The binder covers a patch made largely of loops on a six-bladed beta-propeller from Gammaproteobacteria, which may be one domain of a larger protein. The patch offers exposed aromatic rings and a proline, with charged and polar groups around them. The binder is a nanobody, whose three variable loops are called CDR1, CDR2 and CDR3.

Target sequence: MGRGPFGVNIFGPFKGWFTTVNSVAVGPQGNVFAADFYNDRIQKFDAEGDYLTAFAPDNVGGPGHTETTVAVAADGTVFSANFKGNRVERWQRP

Starting nanobody: QVQLVESGGGLVQAGGSLRLSCAASESLSSLDSVGWFRQAPGPEREFVATIDLEDGDTYYRNSVKGRFTISRDNAKNTVYLQMNNMKPEDTAVYYCAAPRRGRPPGRDGIDYWGQGTQVTVSS

Co-folded model of the target and the binder:
């Protein structure tokens, strides 16, 4: 097992692992989106905690991490803060 | 125990390319994932790229995305890092590393590390 349900005490960049989870949101079908803050991505899991996919806020360049938070609307649209880029990004059913 | 050995490091001009190899002493099927990490002068290693050996999913540090590609050859028990359009900030000792398969919940860290290979990008 290198991928636990939501990865408790698993620190690192591998699929299903985290480097500081800053934000979580639950979509209308029970999917869980975790903002993996220092891995510059959002990871998506099903309601049982199994990994589904990941996506990344825009890399605006320069030093440092893209750092993000996440929210999900009732229709399943995902919104992410892009701290470094000073904007909000929208993802249709990622 | 799985042993990992990196090779392919060297000196390259900025804009150039280099391919690193990570040879495993056993079948890659004995691992769930492999990652490349690097350490420039300083205290911390940073991740570069990871590959999930079950489904082939890859993930990259933002600063190398679009320039580096991680891949594997199961027949040769080898994971590769193709590095294109290299920049001076890519200069580092590169390590391949893998967590133990079936790693117990609650345990941190990466179990297997290679000895490293030096990559130097001249301007």
């Amino acid at each position: 097992m290198g991928r636990g349900p939501f990865g408790v005490n698993i620190f690192g960049p591998f699929k299903g692992w985290f480097t500081t989870v800053n934000s979580v949101a639950v979509g209308p079908q029970g999917n869980v989106f975790a903002a993996d803050f220092y891995n510059d991505r959002i990871q998506k899991f099903d309601a049982e905690g199994d990994y589904l996919t990941a996506f990344a806020p825009d890399n605006v360049g320069g030093p440092g991490h893209t750092e993000t938070t996440v929210a999900v609307a009732a229709d399943g649209t995902v919104f992410s803060a892009n701290f470094k880029g000073n904007r909000v990004e929208r993802w249709q059913r990622p | 125990q799985v042993q990992l050995v990196e090779s392919g490091g060297g000196l390259v001009q900025a804009g150039g390319s280099l391919r690193l190899s990570c040879a495993a002493s056993e079948s890659l099927s004995s691992l769930d994932s492999v990652g490349w990490f690097r350490q420039a002068p300083g205290p911390e290693r940073e991740f570069v790229a990871t590959i999930d050996l079950e489904d082939g999913d890859t993930y990259y540090r933002n600063s190398v995305k679009g320039r580096f590609t991680i891949s594997r050859d199961n027949a040769k028990n080898t994971v590769y890092l193709q590095m294109n359009n290299m920049k001076p900030e890519d200069t580092a000792v590169y390590y391949c590393a893998a967590p133990r398969r079936g790693r117990p919940p609650g345990r941190d860290g990466i179990d297997y590390w290679g000895q490293g290979t030096q990559v130097t990008v001249s301007s």

Residues are numbered sequentially along each chain, not by an antibody scheme. Every structure here, and every verdict on whether binding rises, falls or holds, comes from computation rather than measurement.

At the start, the target's Pro13, Phe14 and Trp17 meet a mostly nonpolar nanobody surface formed by Phe37, Phe47, Thr50, Pro99 and Ile110. The target's Lys15 faces the nanobody's Asp52, Asp55 and Asp57. Each variant is built from, and compared with, the reference: the best design so far. All replacements are in the nanobody.

## Variant 1: positions 32 and 52

Relative to the starting design, p.Asp32Asn/p.Asp52Glu makes the predicted interaction much weaker. Asp32 in CDR1 has no steady contact, whereas Asp52 in CDR2 forms a salt bridge with the target's Lys15. The variant cannot be placed reliably on the target. Glutamate keeps the charge but adds a carbon, which may put the carboxylate out of position.

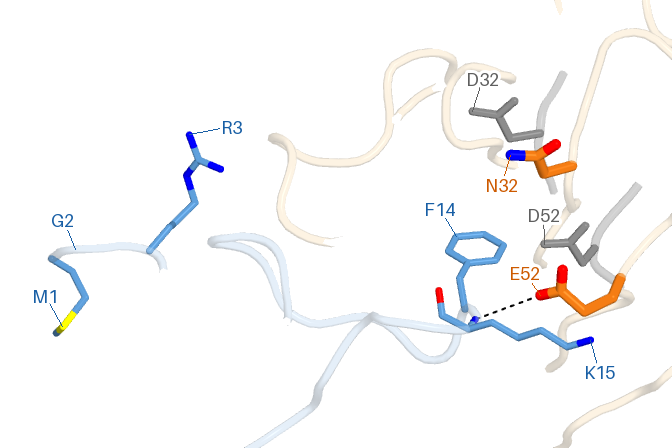
p.Asp32Asn/p.Asp52Glu near the target's Arg3, Phe14 and Lys15, with old side chains gray, new ones orange and target residues blue. In every panel, a dashed line is a polar contact in that particular model; some don't hold up in repeat predictions, and the text doesn't count them.

## Variant 2: positions 35, 52 and 106

Swapping in p.Gly35Met/p.Asp52Ser/p.Gly106Pro is expected to leave a far weaker binder. No dependable complex emerges. Serine cannot supply Asp52's charge, methionine adds bulk where Gly35 grazes the target's Phe14, and proline stiffens CDR3 near the target's Val8 and Asn9. Any of these could be responsible.

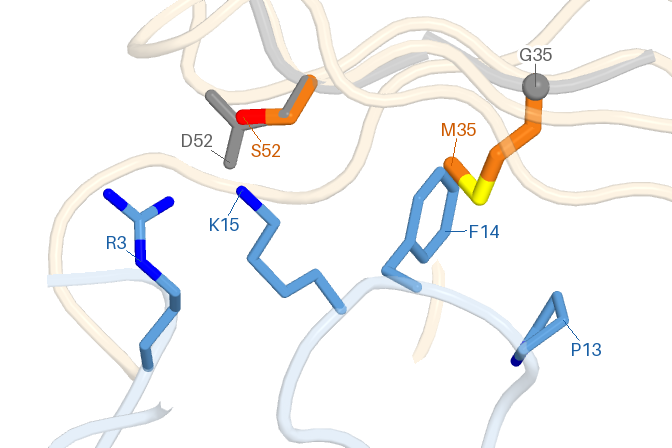
p.Gly35Met/p.Asp52Ser laid onto the reference pose, near the target's Pro13, Phe14 and Lys15.

## Variant 3: positions 54, 102 and 107

The p.Glu54Gln/p.Gly102Val/p.Arg107Ser replacements spare predicted affinity. Positions 54 and 102 make no steady contact before or after, and serine gives up only Arg107's light touch on the target's Asn9. These side chains seem to contribute little in this pose. The starting design remains the reference.

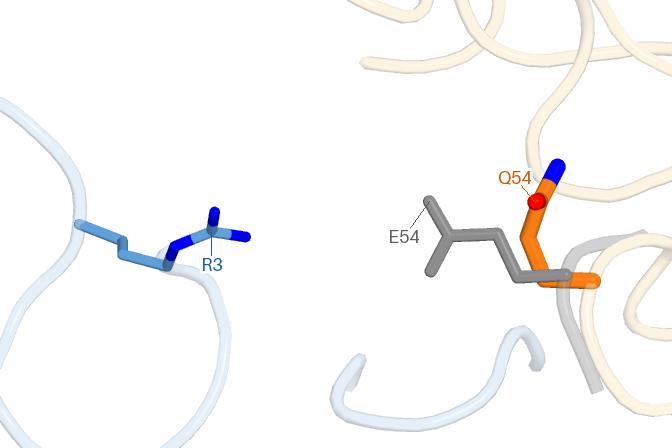
p.Glu54Gln near the target's Arg3.

## Variant 4: positions 32 and 106

With p.Asp32Asn/p.Gly106Ala, the modelled interaction is neither stronger nor weaker, and neither replacement is kept. Neither new residue holds the target. Within CDR3, Pro105 settles against the target's Ile10 and Trp17 as Arg103 leaves Trp17, perhaps an even trade. Since Asn32 is tolerated here, Glu52 becomes the likelier cause of the loss in variant 1.

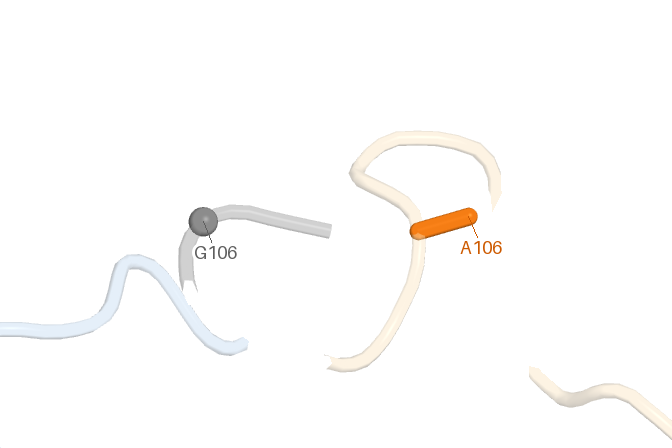
p.Gly106Ala with the old binder laid onto the new pose, and no target residue close enough to draw.

## Variant 5: positions 33, 106 and 109

Introducing p.Ser33Glu/p.Gly106Tyr/p.Gly109Ser gives a binder predicted to be stronger, and it becomes the reference. Ser33 in CDR1 rests on the target's Phe14 alone. The longer glutamate keeps that contact, reaches Lys15 and hydrogen-bonds to its backbone, while adding negative charge near the lysine.

Tyr106 finds no steady partner, and Ser109 only brushes the target's Trp17, as glycine did. Elsewhere, Pro104 gains the target's Ile10 and Arg103 loses Trp17. Glu33 offers the clearest explanation, but its share is not isolated.

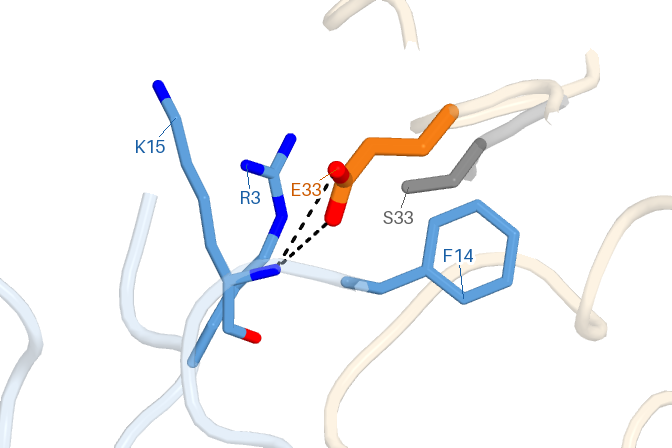
p.Ser33Glu beside the target's Arg3, Phe14 and Lys15.

## Variant 6: positions 57, 105 and 108

The p.Asp57Tyr/p.Pro105Thr/p.Asp108Glu combination severely compromises computed affinity. Its placement on the target is uncertain. Pro105 and Asp108 only skim the target around Ile10, but Asp57 pairs with Lys15, and a neutral tyrosine cannot replace that salt bridge. A change in CDR3 shape may also contribute.

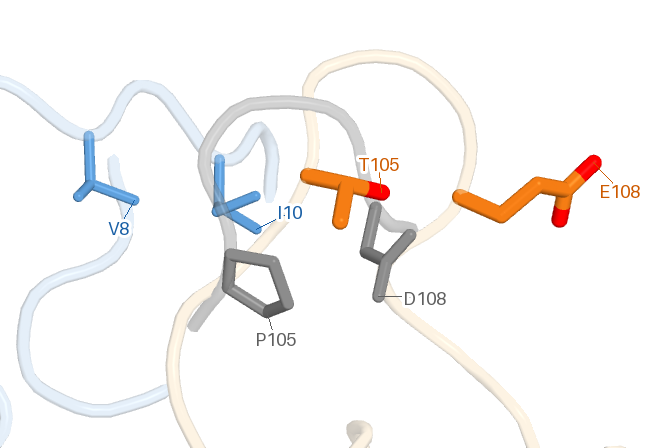
p.Pro105Thr/p.Asp108Glu laid onto the reference pose, near the target's Val8 and Ile10.

## Variant 7: positions 99 and 106

Against the reference, p.Pro99Arg/p.Tyr106Leu greatly weakens the predicted interaction. Tyr106 has no steady contact to lose, while Pro99 in CDR3 lies against the target's Phe14 and Trp17. The variant has no trustworthy pose. A long, positive arginine plausibly fits badly where a compact nonpolar residue sat, especially near the target's Lys15.

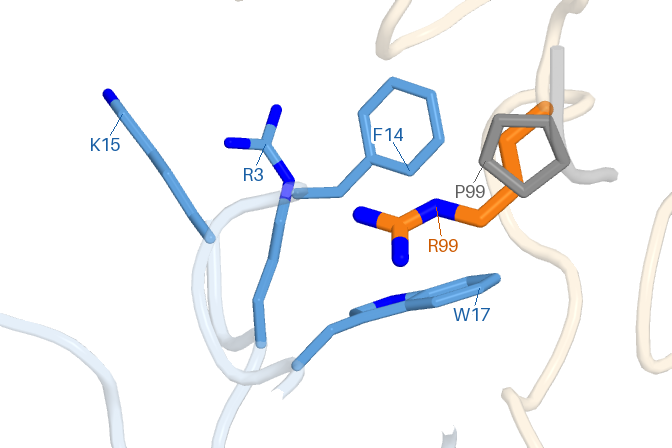
p.Pro99Arg laid onto the reference pose, near the target's Phe14, Lys15 and Trp17.

## Variant 8: positions 33 and 104

Swapping in p.Glu33Phe/p.Pro104Val should leave a much weaker binder, according to the model. The binding geometry is unresolved. Phenylalanine's ring cannot reproduce Glu33's hydrogen bond to the target's Lys15 backbone and may crowd Phe14. Valine also changes the CDR3 backbone where Pro104 meets the target's Ile10.

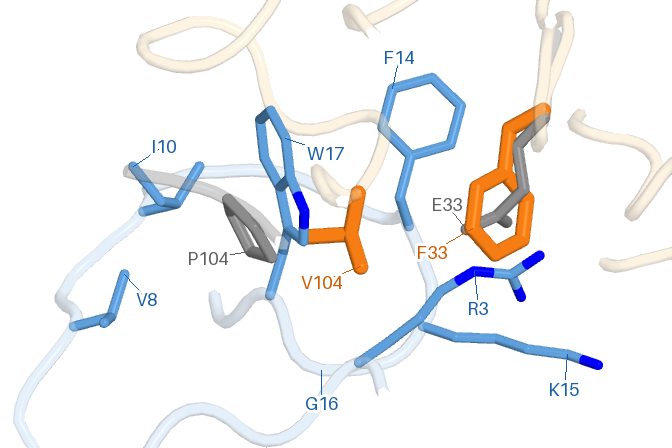
p.Glu33Phe/p.Pro104Val laid onto the reference pose, near the target's Ile10, Phe14 and Lys15.

## Variant 9: positions 103 and 110

The p.Arg103His/p.Ile110Ala pair sharply lowers predicted affinity. In the reference, Arg103 touches the target's Gly2 and forms a salt bridge with its Asp50, while Ile110 leans on Phe14 and Trp17. No reliable arrangement is found for the variant. Alanine would leave those rings less well covered, a plausible cost, though the two effects cannot be separated.

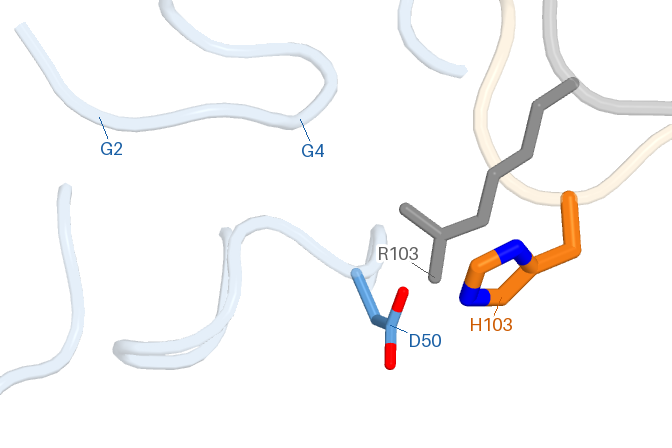
p.Arg103His near the target's Gly2, Gly4 and Asp50.

## Variant 10: positions 103, 106 and 108

With p.Arg103Ser/p.Tyr106Phe/p.Asp108Glu, the modelled interaction is far weaker. The model cannot settle on a complex. Serine lacks Arg103's charge, while the other replacements are conservative and fall on CDR3 residues with little or no contact. Glu108 also appears in variant 6, but the contacts do not single out a cause.

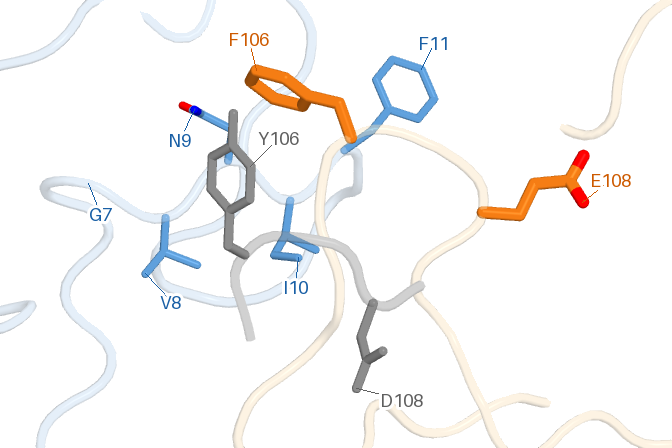
p.Tyr106Phe/p.Asp108Glu laid onto the reference pose, near the target's Val8, Asn9 and Ile10.

## Variant 11: positions 59 and 99

Introducing p.Tyr59Phe/p.Pro99Val yields a stronger predicted binder, which takes over as the reference. Tyr59 in CDR2 hydrogen-bonds to the backbone of the target's Asn39 and lies against Arg41. Phenylalanine gives up that bond but nestles among Pro13, Asn39 and Arg41. Val99, compact and nonpolar like proline, keeps the contacts with Phe14 and Trp17.

The pose shifts: Pro104 leaves the target's Ile10, while Arg107 meets Val8 and forms a backbone-to-backbone hydrogen bond with Asn9. A better overall fit may outweigh a lost hydrogen bond, though neither replacement can claim the gain alone.

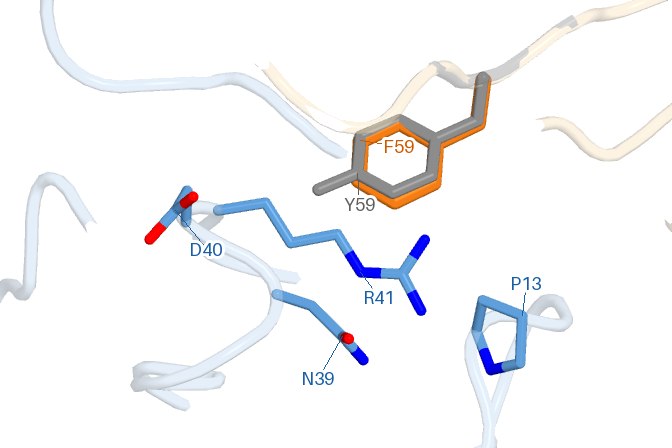
p.Tyr59Phe among the target's Pro13, Asn39, Asp40 and Arg41.

## Variant 12: positions 33 and 59

The p.Glu33Ser/p.Phe59Tyr replacements cut predicted affinity heavily. Both restore starting residues. Ser33 keeps the target's Phe14 but loses Lys15, and Tyr59 regains its bond to Asn39 but loses Pro13. Arg107 also lets go of Val8 and Asn9. Val99 is still present, so it is not enough to sustain the gain, which suggests that Glu33, Phe59 or both matter.

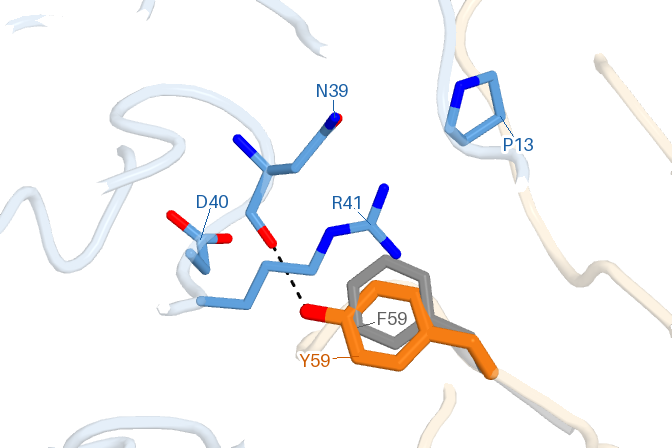
p.Phe59Tyr among the target's Pro13, Asn39, Asp40 and Arg41.

## Variant 13: positions 35, 52 and 109

Relative to the reference, p.Gly35Val/p.Asp52Ser/p.Ser109Arg makes the computed interaction much weaker. No convincing pose results. As in variant 2, position 35 grows beside the target's Phe14 and position 52 loses its charge beside Lys15. Arginine also adds bulk and positive charge where Ser109 grazes Ile10 and Trp17, so the blame stays shared.

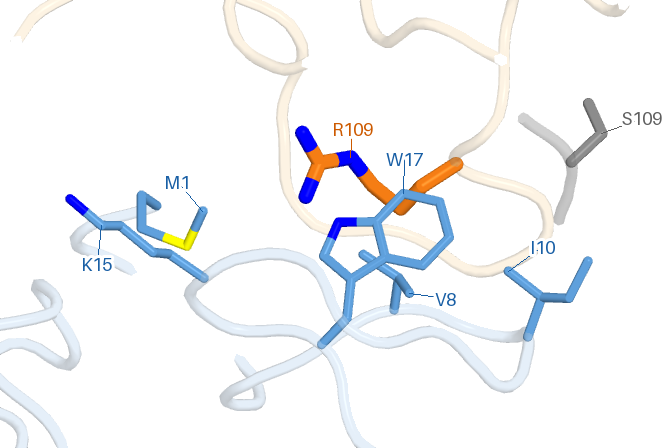
p.Ser109Arg laid onto the reference pose, near the target's Ile10, Lys15 and Trp17.

## Variant 14: positions 50 and 55

Swapping in p.Thr50Val/p.Asp55Tyr is predicted to leave a far poorer binder. Where it would sit is unclear. Valine is close in shape to Thr50, which rests on the target's Pro13 and Phe14. Tyrosine, by contrast, removes Asp55's ability to form a salt bridge with Lys15. That looks the greater disturbance, although threonine's hydroxyl could matter too.

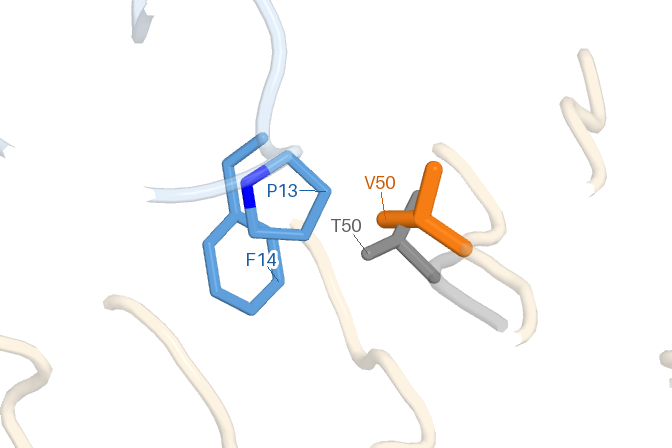
p.Thr50Val beside the target's Pro13 and Phe14.

## Variant 15: positions 33, 35 and 55

The p.Glu33Met/p.Gly35Tyr/p.Asp55Glu combination strongly compromises modelled affinity. The complex is poorly defined. Methionine lacks the carboxylate of Glu33, glutamate lengthens Asp55's link to the target's Lys15, and tyrosine puts a large ring beside Phe14. Every enlargement of Gly35 so far accompanies a large loss, suggesting little room there, but none comes alone.

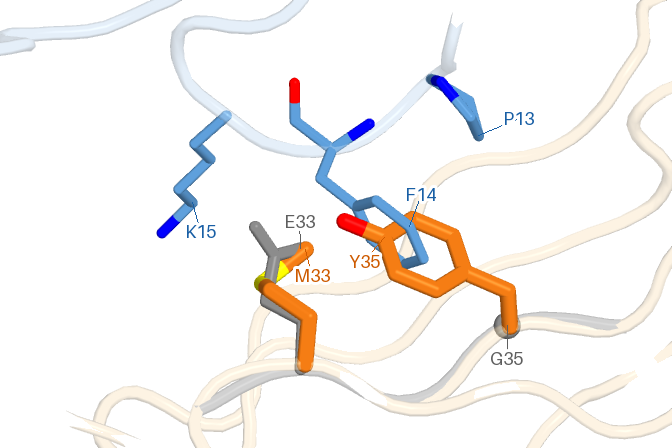
p.Glu33Met/p.Gly35Tyr laid onto the reference pose, near the target's Pro13, Phe14 and Lys15.

## Variant 16: positions 103 and 108

With p.Arg103Gly/p.Asp108Asn, the predicted interaction is stronger, and this variant becomes the reference. Arg103 by now only brushes the target's Lys15 and Trp17, and glycine makes no steady contact. Asn108 skims Asn9 and Ile10 just as aspartate did.

The gains lie elsewhere. The nanobody's Asp32 and Asp52 form salt bridges with the target's Arg3, and Tyr106 meets Gly7, although Arg107 loses Val8. Removing an arginine may let CDR3 relax or let the target's Arg3 approach. Histidine and serine at 103 accompanied losses, but in an earlier pose and with different partner replacements.

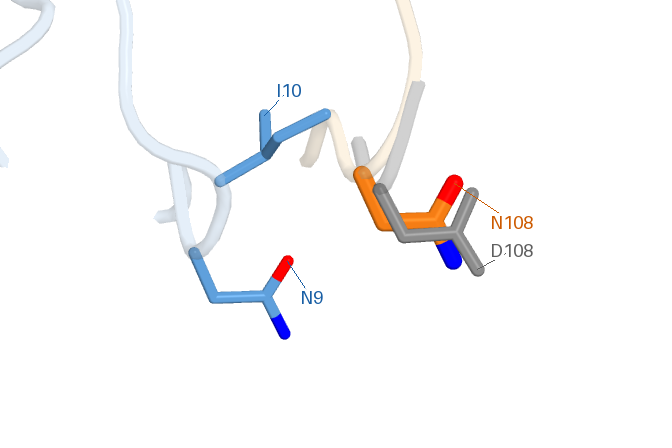
p.Asp108Asn near the target's Asn9 and Ile10.

## Variant 17: positions 57 and 107

Introducing p.Asp57Tyr/p.Arg107Trp is expected to leave a much weaker binder. The variant finds no secure position. As in variant 6, Tyr57 removes a charged partner of the target's Lys15. Arg107 now lies against Trp17 and pairs its backbone with those of Gly7 and Asn9, an arrangement that bulky tryptophan might disturb.

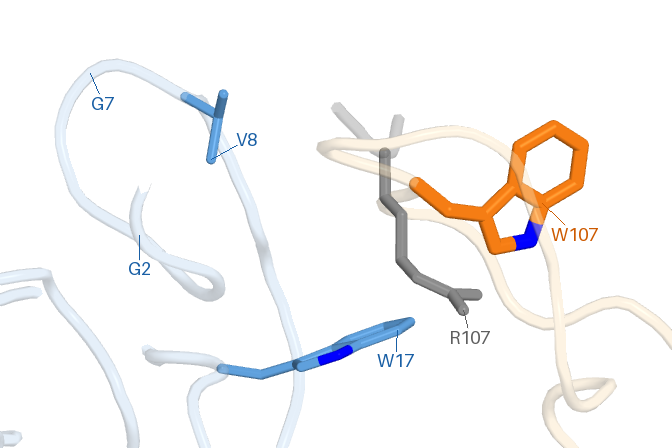
p.Arg107Trp near the target's Gly7, Val8 and Trp17.

## Variant 18: positions 106, 107 and 108

The p.Tyr106Gly/p.Arg107Pro/p.Asn108Ser replacements greatly reduce predicted affinity. Gly106 loses the target's Gly7 and only grazes Val8 and Ile10, while Ser108 has no steady contact. Pro107 loses Trp17 and the backbone bonds to Gly7 and Asn9. Proline has no backbone NH to donate, which probably helps explain why this stretch of CDR3 loosens.

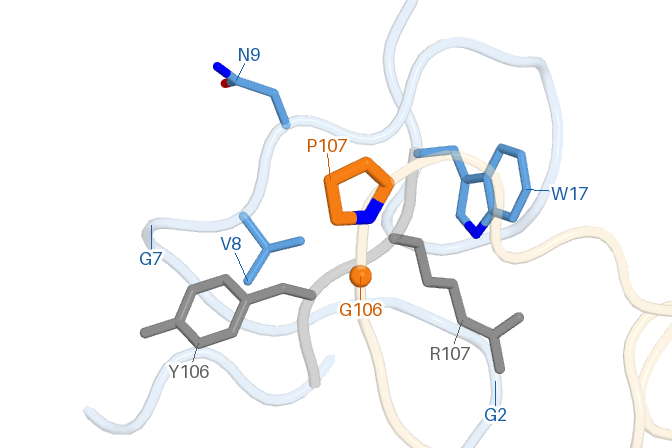
p.Tyr106Gly/p.Arg107Pro near the target's Gly7, Val8, Asn9 and Trp17.

## Variant 19: positions 59 and 107

Compared with the reference, p.Phe59Asp/p.Arg107Ile makes the modelled interaction far weaker. No pose can be trusted. Aspartate might seem a match for the target's Arg41, but it lacks the ring that spans Pro13, Asn39 and Arg41. Branched isoleucine may also upset the backbone pairing at 107.

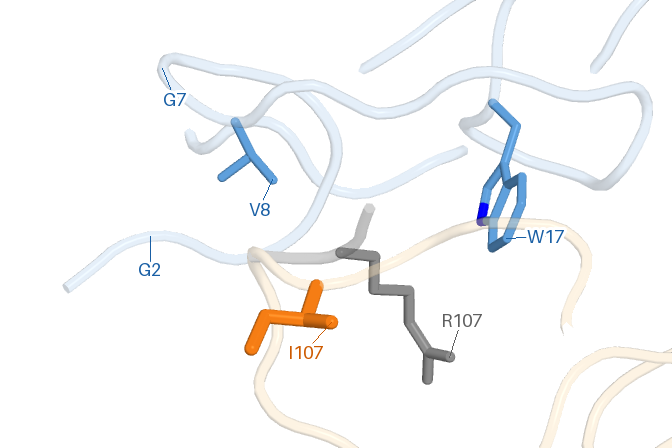
p.Arg107Ile near the target's Gly7, Val8 and Trp17.

## What the target asks of a binder

The best design is variant 16, predicted to bind far better than the start, with moderate confidence in its interface. It carries p.Ser33Glu/p.Tyr59Phe/p.Pro99Val/p.Arg103Gly/p.Gly106Tyr/p.Asp108Asn/p.Gly109Ser.

Final nanobody: QVQLVESGGGLVQAGGSLRLSCAASESLSSLDEVGWFRQAPGPEREFVATIDLEDGDTFYRNSVKGRFTISRDNAKNTVYLQMNNMKPEDTAVYYCAAVRRGGPPYRNSIDYWGQGTQVTVSS

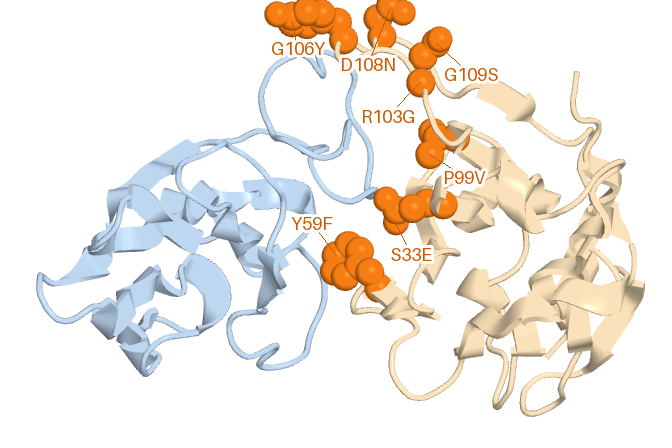
The whole final complex, with the target pale blue, the binder pale orange and side chains that differ from the start as orange spheres.

The predictions favor a close-fitting, mostly nonpolar surface against the target's Pro13, Phe14 and Trp17. The nanobody supplies it with phenylalanines at 37, 47 and 59, compact Thr50 and Val99, and Ile110, with Gly35 apparently leaving room. They also favor acidic side chains around the target's Lys15 and Arg3: aspartates at 32, 52, 55 and 57, and glutamate at 33 to reach the Lys15 backbone.

At the edges, the favored design pairs the backbone of Arg107 with the target's Gly7 and Asn9, with Tyr106 alongside. Its framework Asn62, never varied, hydrogen-bonds to the target's Asp40 and Thr66.

The predictions argue against neutralizing or lengthening the aspartates facing Lys15, adding bulk at 35, placing charge at 59 or 99, shrinking Ile110, and putting proline or a bulky hydrophobic residue at 107 once its backbone is paired. Because every variant combines replacements, these preferences are inferences from the overall pattern.